The starting design is an 82-residue minibinder that rests its first two helices against a largely helical surface of AtoC, from a Bacteroidota bacterium. Nothing here rests on measurement: every structure and every effect is predicted.

The target sequence is: MLIDDNEIDNFINEKMIEGCAFADTVYVHTGGRSGLEFLQNVARIESAGPELIPGVIFLDINMPMMDGFQFLDEFDKLPEKIKSSTKIVILTTSINPVDLESAEKNKQVVAFMNKPLTREHLDSL

The starting binder is: SAERRRANAKFEVNIATDVQKKFGPGNKSVMKVFKAIDKAGGDYKKAAKSVEKIVKKSGEKNKKVIAAFKYIIKVLKKAANQ

This is the structural model for those sequences.
Amino acid sequence: MLIDDNEIDNFINEKMIEGCAFADTVYVHTGGRSGLEFLQNVARIESAGPELIPGVIFLDINMPMMDGFQFLDEFDKLPEKIKSSTKIVILTTSINPVDLESAEKNKQVVAFMNKPLTREHLDSL
Amino acid sequence: SAERRRANAKFEVNIATDVQKKFGPGNKSVMKVFKAIDKAGGDYKKAAKSVEKIVKKSGEKNKKVIAAFKYIIKVLKKAANQ
Repeated sequence: MLIDDNEIDNFINEKMIEGCAFADTVYVHTGGRSGLEFLQNVARIESAGPELIPGVIFLDINMPMMDGFQFLDEFDKLPEKIKSSTKIVILTTSINPVDLESAEKNKQVVAFMNKPLTREHLDSL
Repeated sequence: SAERRRANAKFEVNIATDVQKKFGPGNKSVMKVFKAIDKAGGDYKKAAKSVEKIVKKSGEKNKKVIAAFKYIIKVLKKAANQ
């Protein structure tokens, strides 16, 4: 899953994921609220198999309305079947040391990466 | 085919990355152009025709965006001839 308000960054990152065959399906959201609502809906589907739950979320922290830290707070409230199945990767244009330290406090965050996604980034996961 | 989609995705990464690097962040018109390239699925002649039509209708006046359009058309026409 890609969560980023920049449509061109989403396009580039989606095509990198596709070109590397990293995932069969890429969900693209231009806002944290949209991504969160998708996860909440999947969590309500009792018959939802693991194929509907994204294995990796690439999250931009610098978004209008619901920023990446607000997304992380709401994500932590989701059912365990989502949280235990999903890794979060911060994917942003600039890694601010303060933002890095704040995001590291969230145990769901497994990596920090600079945009754009690269083959090397995907291979590390 | 999945293999054709992956090969076209690599071309799309390269052209979109080059456009951002050379001409800065795009706008809605640039996104429409990238979507048309994606829809063409690796048929670069079809992509070039679709992009030229979008560019003609856009009425774009931003010099950086106009330069990006010219670059994209040039790259698509070169790819179509290979």

Along the binder's first helix, Arg6 lies against target Gly19 and Ala21, Ala9 against target Lys15 and Glu18, and Glu12 against target Phe11 and Lys15. Further along, Val13 meets target Lys15 and Met16, Ala16 meets target Phe11 and Ile12, and Gln20 reaches target Ile8 and Ile12. From the second helix, Met31 covers target Glu7, Ile8 and Phe11, Phe34 shares the latter two, and Asp38 touches target Phe11 while forming a salt bridge with target Lys15. Each variant is made from, and compared with, the best design so far, called the reference.

For this binder, E12D+F34K is predicted to hinder binding. The binder adopts a different pose, in which Asp12 pairs with target Arg119 instead of lying against Phe11 and Lys15, and Lys34 has no lasting contact. Removing an aromatic ring from target Ile8 and Phe11 is a plausible cost, although the two mutations cannot be separated.

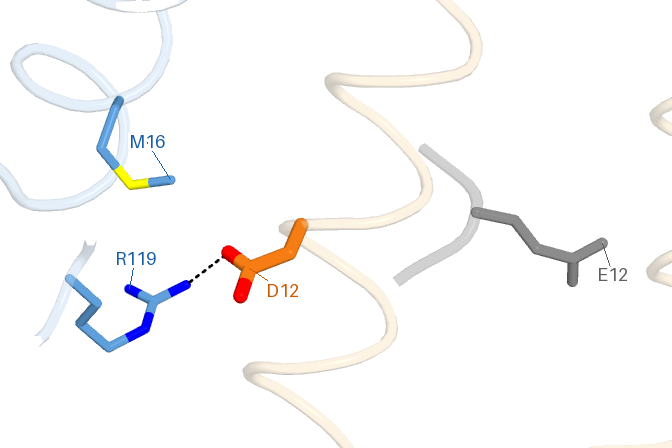
E12D near target Met16 and Arg119, with the old binder laid onto the new pose, the old side chain in gray, the new in orange and target residues in blue. The close-ups each come from a single predicted structure, whose polar contacts are dashed; the text goes by what most predictions agree on, which may be fewer bonds.

It seems from the modelling that M31N+F34M, when placed in the reference, is highly unfavorable to binding. The variant cannot be placed reliably on the target, so only the former contacts offer guidance. Both original side chains cover target Ile8 and Phe11, and a short, polar asparagine in particular probably suits that nonpolar surface poorly.

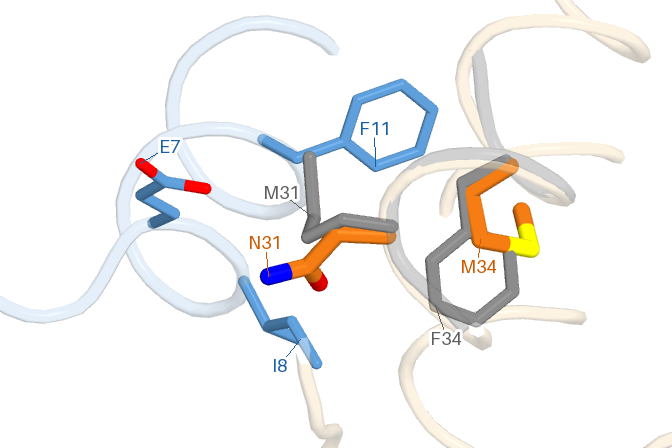
M31N+F34M with target Glu7, Ile8 and Phe11, the variant laid onto the earlier design's pose.

The E12K variant, assessed against the reference, is predicted to bind far worse. No dependable complex emerges. Binder Glu12 lies beside target Phe11 and Lys15, so reversing its charge may set one lysine against another where the glutamate offered a complementary charge.

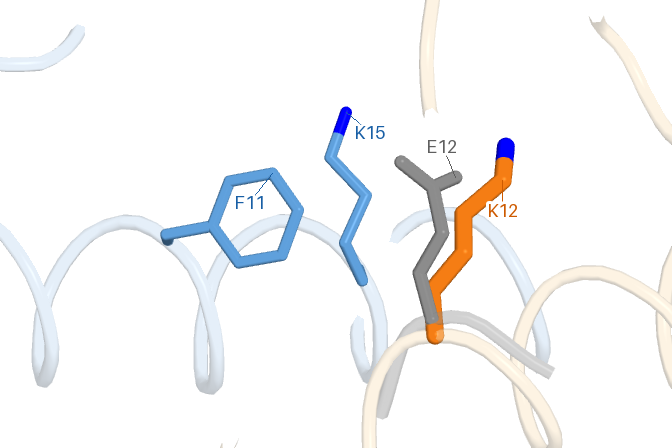
E12K with target Phe11 and Lys15.

If the binder undergoes R6S+T17M, its complex with the target is expected to form much less readily. The binding arrangement becomes uncertain. Serine is probably too short to replace the arginine against target Gly19 and Ala21, while methionine adds bulk where binder Thr17 only grazes target Ile12. Either change could be responsible.

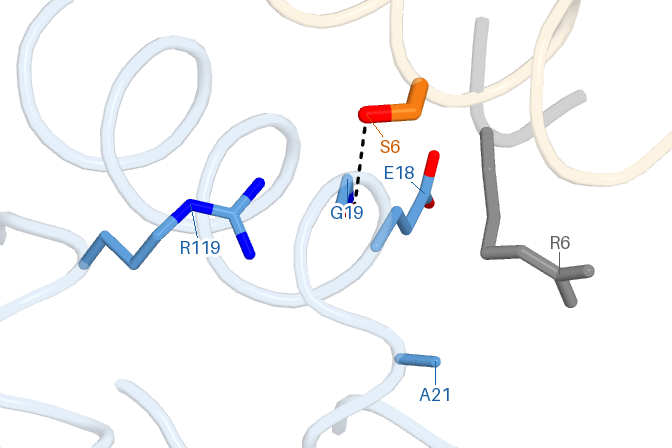
R6S with target Glu18, Gly19, Ala21 and Arg119.

The modelled interface after A9Y+V30W is plausibly less stable. Binder Tyr9 lies against target Met16 and Gly19 rather than the alanine's partners, Lys15 and Glu18. Binder Trp30 turns a marginal contact with target Ile8 into a full one, and binder Glu12 loses touch with target Lys15. Both rings find target surface, but their bulk may disturb the close seating of the helices.

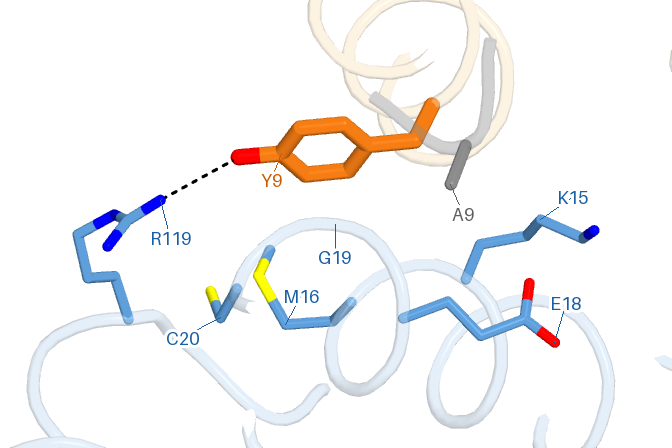
A9Y with target Lys15, Met16, Glu18, Gly19, Cys20 and Arg119.

Following R5W+V13L, the complex is predicted to be far less stable. Its geometry is left unresolved. In the reference, binder Arg5 only brushes target Glu18, whereas Val13 sits against target Lys15 and Met16. The longer leucine may crowd that site, though an effect of the tryptophan cannot be excluded.

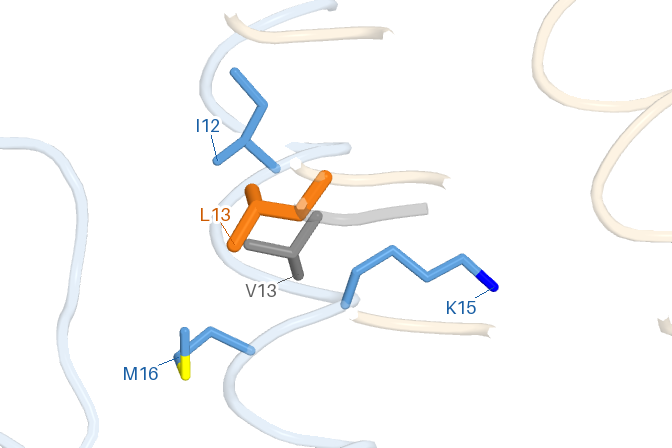
V13L with target Ile12, Lys15 and Met16.

For this binder, R5Y+A16D is computed to hinder binding severely. No trustworthy placement is found. Binder Ala16 faces target Phe11 and Ile12, where an aspartate would have to shed water with no opposite charge to compensate. This seems a likelier cause than the peripheral tyrosine, but neither mutation is tested alone.

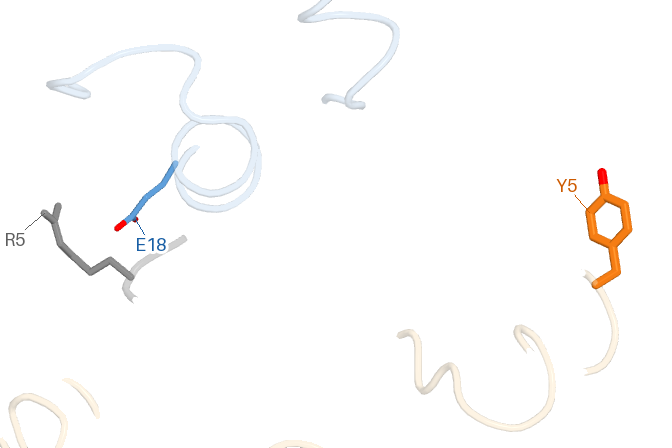
R5Y with target Glu18, the variant laid onto the earlier design's pose.

It seems that M31L+F34Y, when placed in the reference, is favorable to predicted binding. Binder Leu31 retains target Glu7 and Ile8 but gives up Phe11, while binder Tyr34 retains target Phe11 but gives up Ile8. These contacts alone do not explain the gain. Leucine is less flexible than methionine and tyrosine preserves the ring, so together they may fit the nonpolar patch more neatly. Both mutations are carried forward in the new reference.

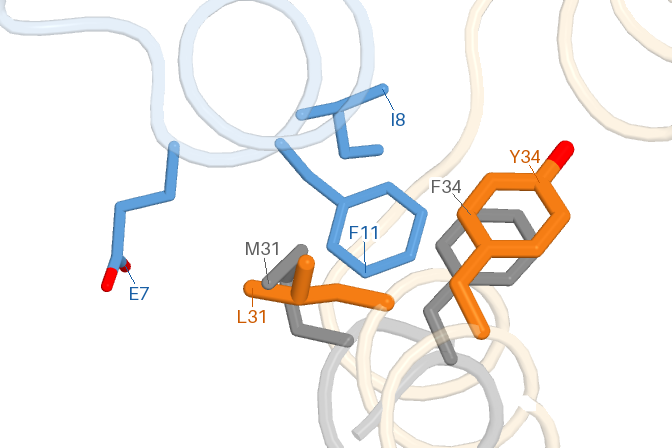
M31L+F34Y with target Glu7, Ile8 and Phe11.

The G26N variant is compared with this reference, and its computed binding is judged worse. Binder Gly26, in a loop, only skims target Ile8, and the asparagine makes fuller contact with it. The added contact does not account for the loss. One possibility is that the loop relies on backbone angles that glycine adopts most easily.

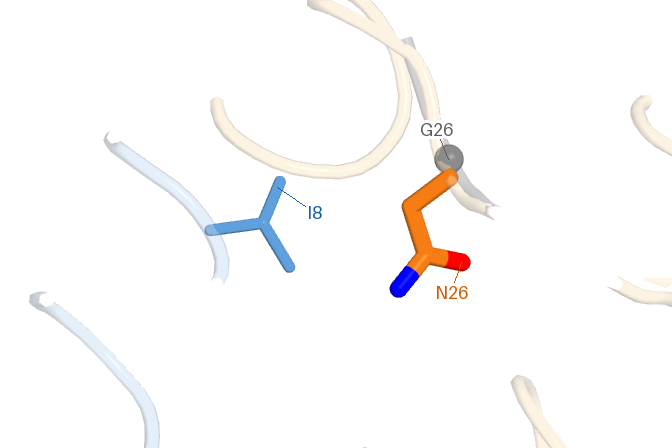
G26N with target Ile8.

If the binder undergoes A9D, the complex is predicted to form far less readily. The binder no longer has a well-defined position on the target. Its Ala9 fits against target Lys15 and Glu18, and although an aspartate might pair with the lysine, its greater size and its repulsion of the glutamate probably outweigh that attraction.

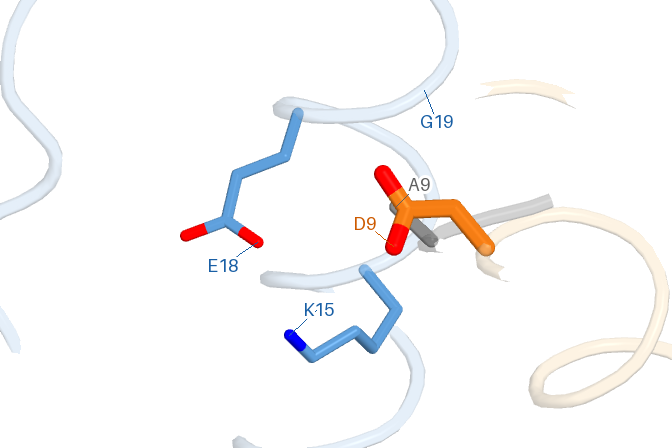
A9D with target Lys15, Glu18 and Gly19.

The interface after A9L+L31Q is, by prediction, much less stable. No reliable structure of the complex is available to interpret. Leucine enlarges the small side chain facing target Lys15 and Glu18, and glutamine brings a polar amide to the site against target Glu7 and Ile8. Crowding, lost hydrophobic contact or both could contribute.

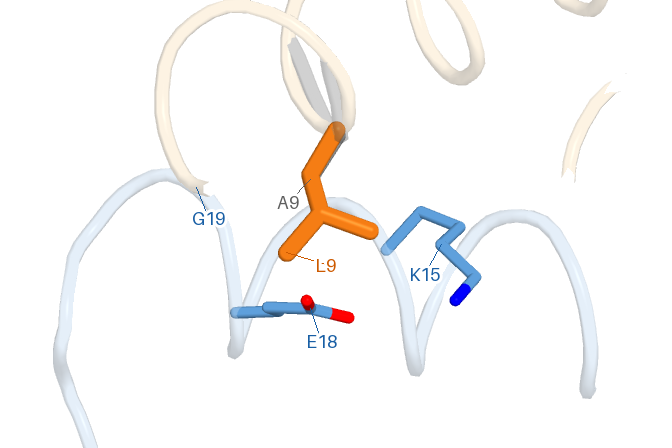
A9L with target Lys15, Glu18 and Gly19, the variant laid onto the earlier design's pose.

Following L31N, the modelled complex is far less stable. The binder's placement is again in doubt, this time from a mutation at position 31 alone. Asparagine resembles leucine in shape but is polar, which suggests that target Ile8 needs a hydrophobic partner here. That reading also fits the earlier double mutants carrying Asn31 or Gln31.

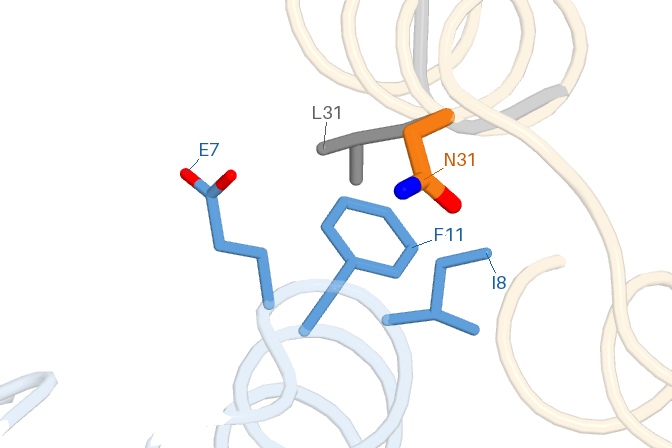
L31N with target Glu7, Ile8 and Phe11, the variant laid onto the earlier design's pose.

For this binder, E12Y is expected to hinder binding greatly. A tyrosine could in principle stack with target Phe11, yet no convincing bound arrangement appears. The mutation removes a negative charge near target Lys15 and introduces a broad ring, either of which may be poorly tolerated.

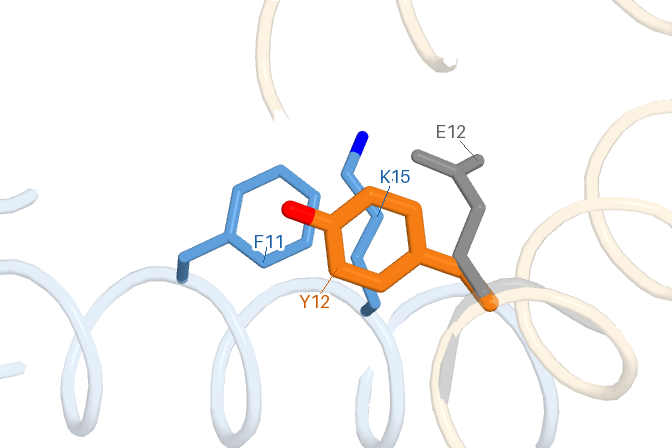
E12Y with target Phe11 and Lys15, the variant laid onto the earlier design's pose.

It seems that E12F+K35Y, when placed in the reference, is strongly unfavorable to computed binding. Binder Phe12 keeps the glutamate's neighbors and adds target Ile12, and binder Tyr35 settles against target Phe11, which the lysine hardly reached. Elsewhere, binder Thr17, Tyr34 and Asp38 gain contact with target Pro116, Ile8 and Lys15, respectively. This broader interface leaves the decline unexplained, although every variant that replaces Glu12 has fared poorly.

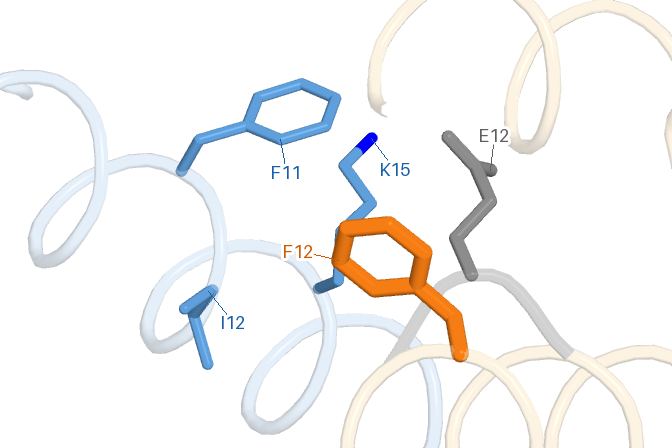
E12F with target Phe11, Ile12 and Lys15.

The K10L variant, assessed against the reference, is predicted to bind better. Binder Lys10 has no persistent contact with the target, whereas the leucine lies against target Met16 and Gly19. A methionine beside a glycine offers an accessible nonpolar surface, and covering it probably supplies the gain, even though binder Glu12 loses its contact with target Lys15. K10L joins M31L+F34Y in the reference.

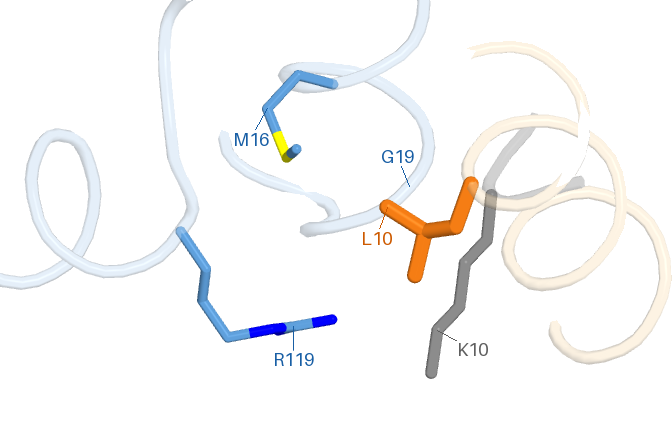
K10L with target Met16, Gly19 and Arg119.

If the binder undergoes L10D+V30A, its complex is expected to form much less readily. Binder Asp10 makes a salt bridge with target Arg119 but leaves Met16 and Gly19. Binder Val30, which by now rests against target Ile8, becomes an alanine that scarcely reaches it, and binder Ala9 loses target Lys15. The new charge pair apparently cannot repay the hydrophobic contact lost from both helices.

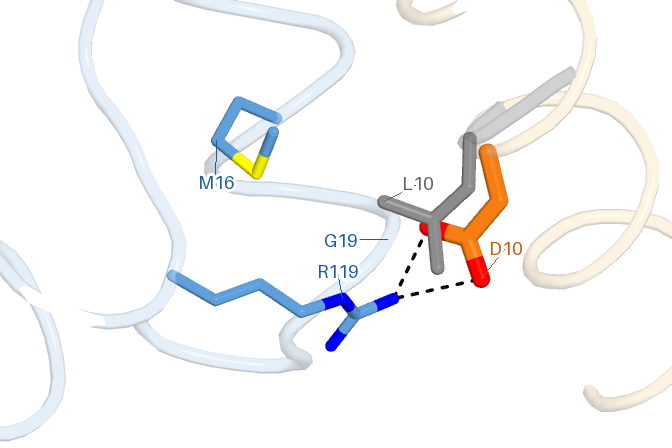
L10D with target Met16, Gly19 and Arg119.

The modelled interface after N27H+K35R is plausibly as stable as before. In the binder's loop, His27 remains at the fringe of target Ile8, as the asparagine was. Binder Arg35 exchanges a glancing contact with target Phe11 for a salt bridge with target Glu7, which may be too exposed to water to add much. Neither mutation is retained.

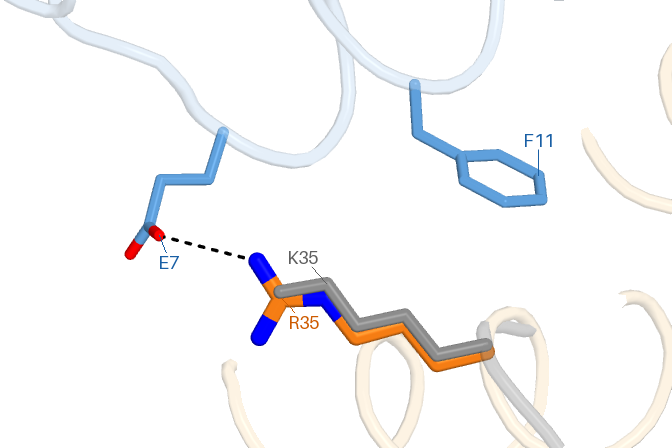
K35R with target Glu7 and Phe11.

The best design overall therefore carries K10L+M31L+F34Y. Its predicted binding is far better than that of the starting design, and its interface is modelled with confidence.

Its sequence is: SAERRRANALFEVNIATDVQKKFGPGNKSVLKVYKAIDKAGGDYKKAAKSVEKIVKKSGEKNKKVIAAFKYIIKVLKKAANQ

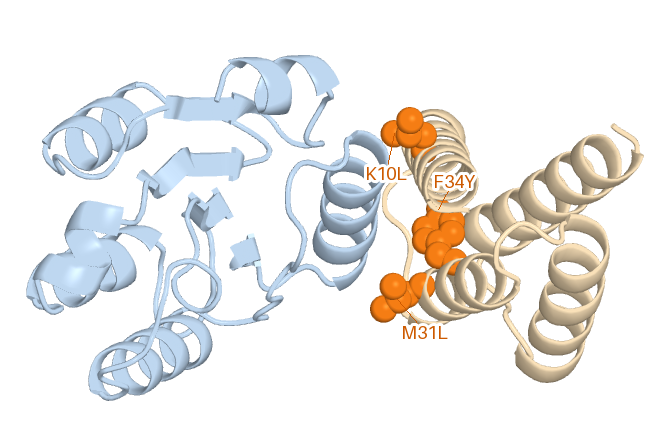
The whole final complex, with the target in pale blue, the binder in pale orange and the side chains that differ from the start as orange spheres.

Against this target, the predictions favor hydrophobic side chains of well-matched size along the helical strip formed by target Ile8, Phe11, Ile12, Met16 and Gly19. On the binder's first helix, this means leucine at position 10 over target Met16 and Gly19, valine at 13 against target Lys15 and Met16, and small alanines at 9 and 16, with Arg6 reaching target Gly19 and Ala21. On the second helix, it means aliphatic residues at 30 and 31 against target Ile8, an aromatic ring at 34, which in the final complex meets both target Ile8 and Phe11, and Asp38 paired with target Lys15. Single mutations support the preferences at binder positions 9, 10 and 31. The others rest on paired mutations or, for Asp38, on the modelled contacts alone.

The predictions also favor keeping binder Gly26 and Glu12, although neither is among the main contacts of the final interface. They disfavor a polar residue at binder position 31, charge or added bulk at 9 and, less certainly, charge at 16 or 34. Large added rings and new salt bridges to target Arg119 or Glu7 bring no predicted gain in the variants that contain them, so a side chain's fit to the nonpolar strip appears a better guide than the mere appearance of a new contact.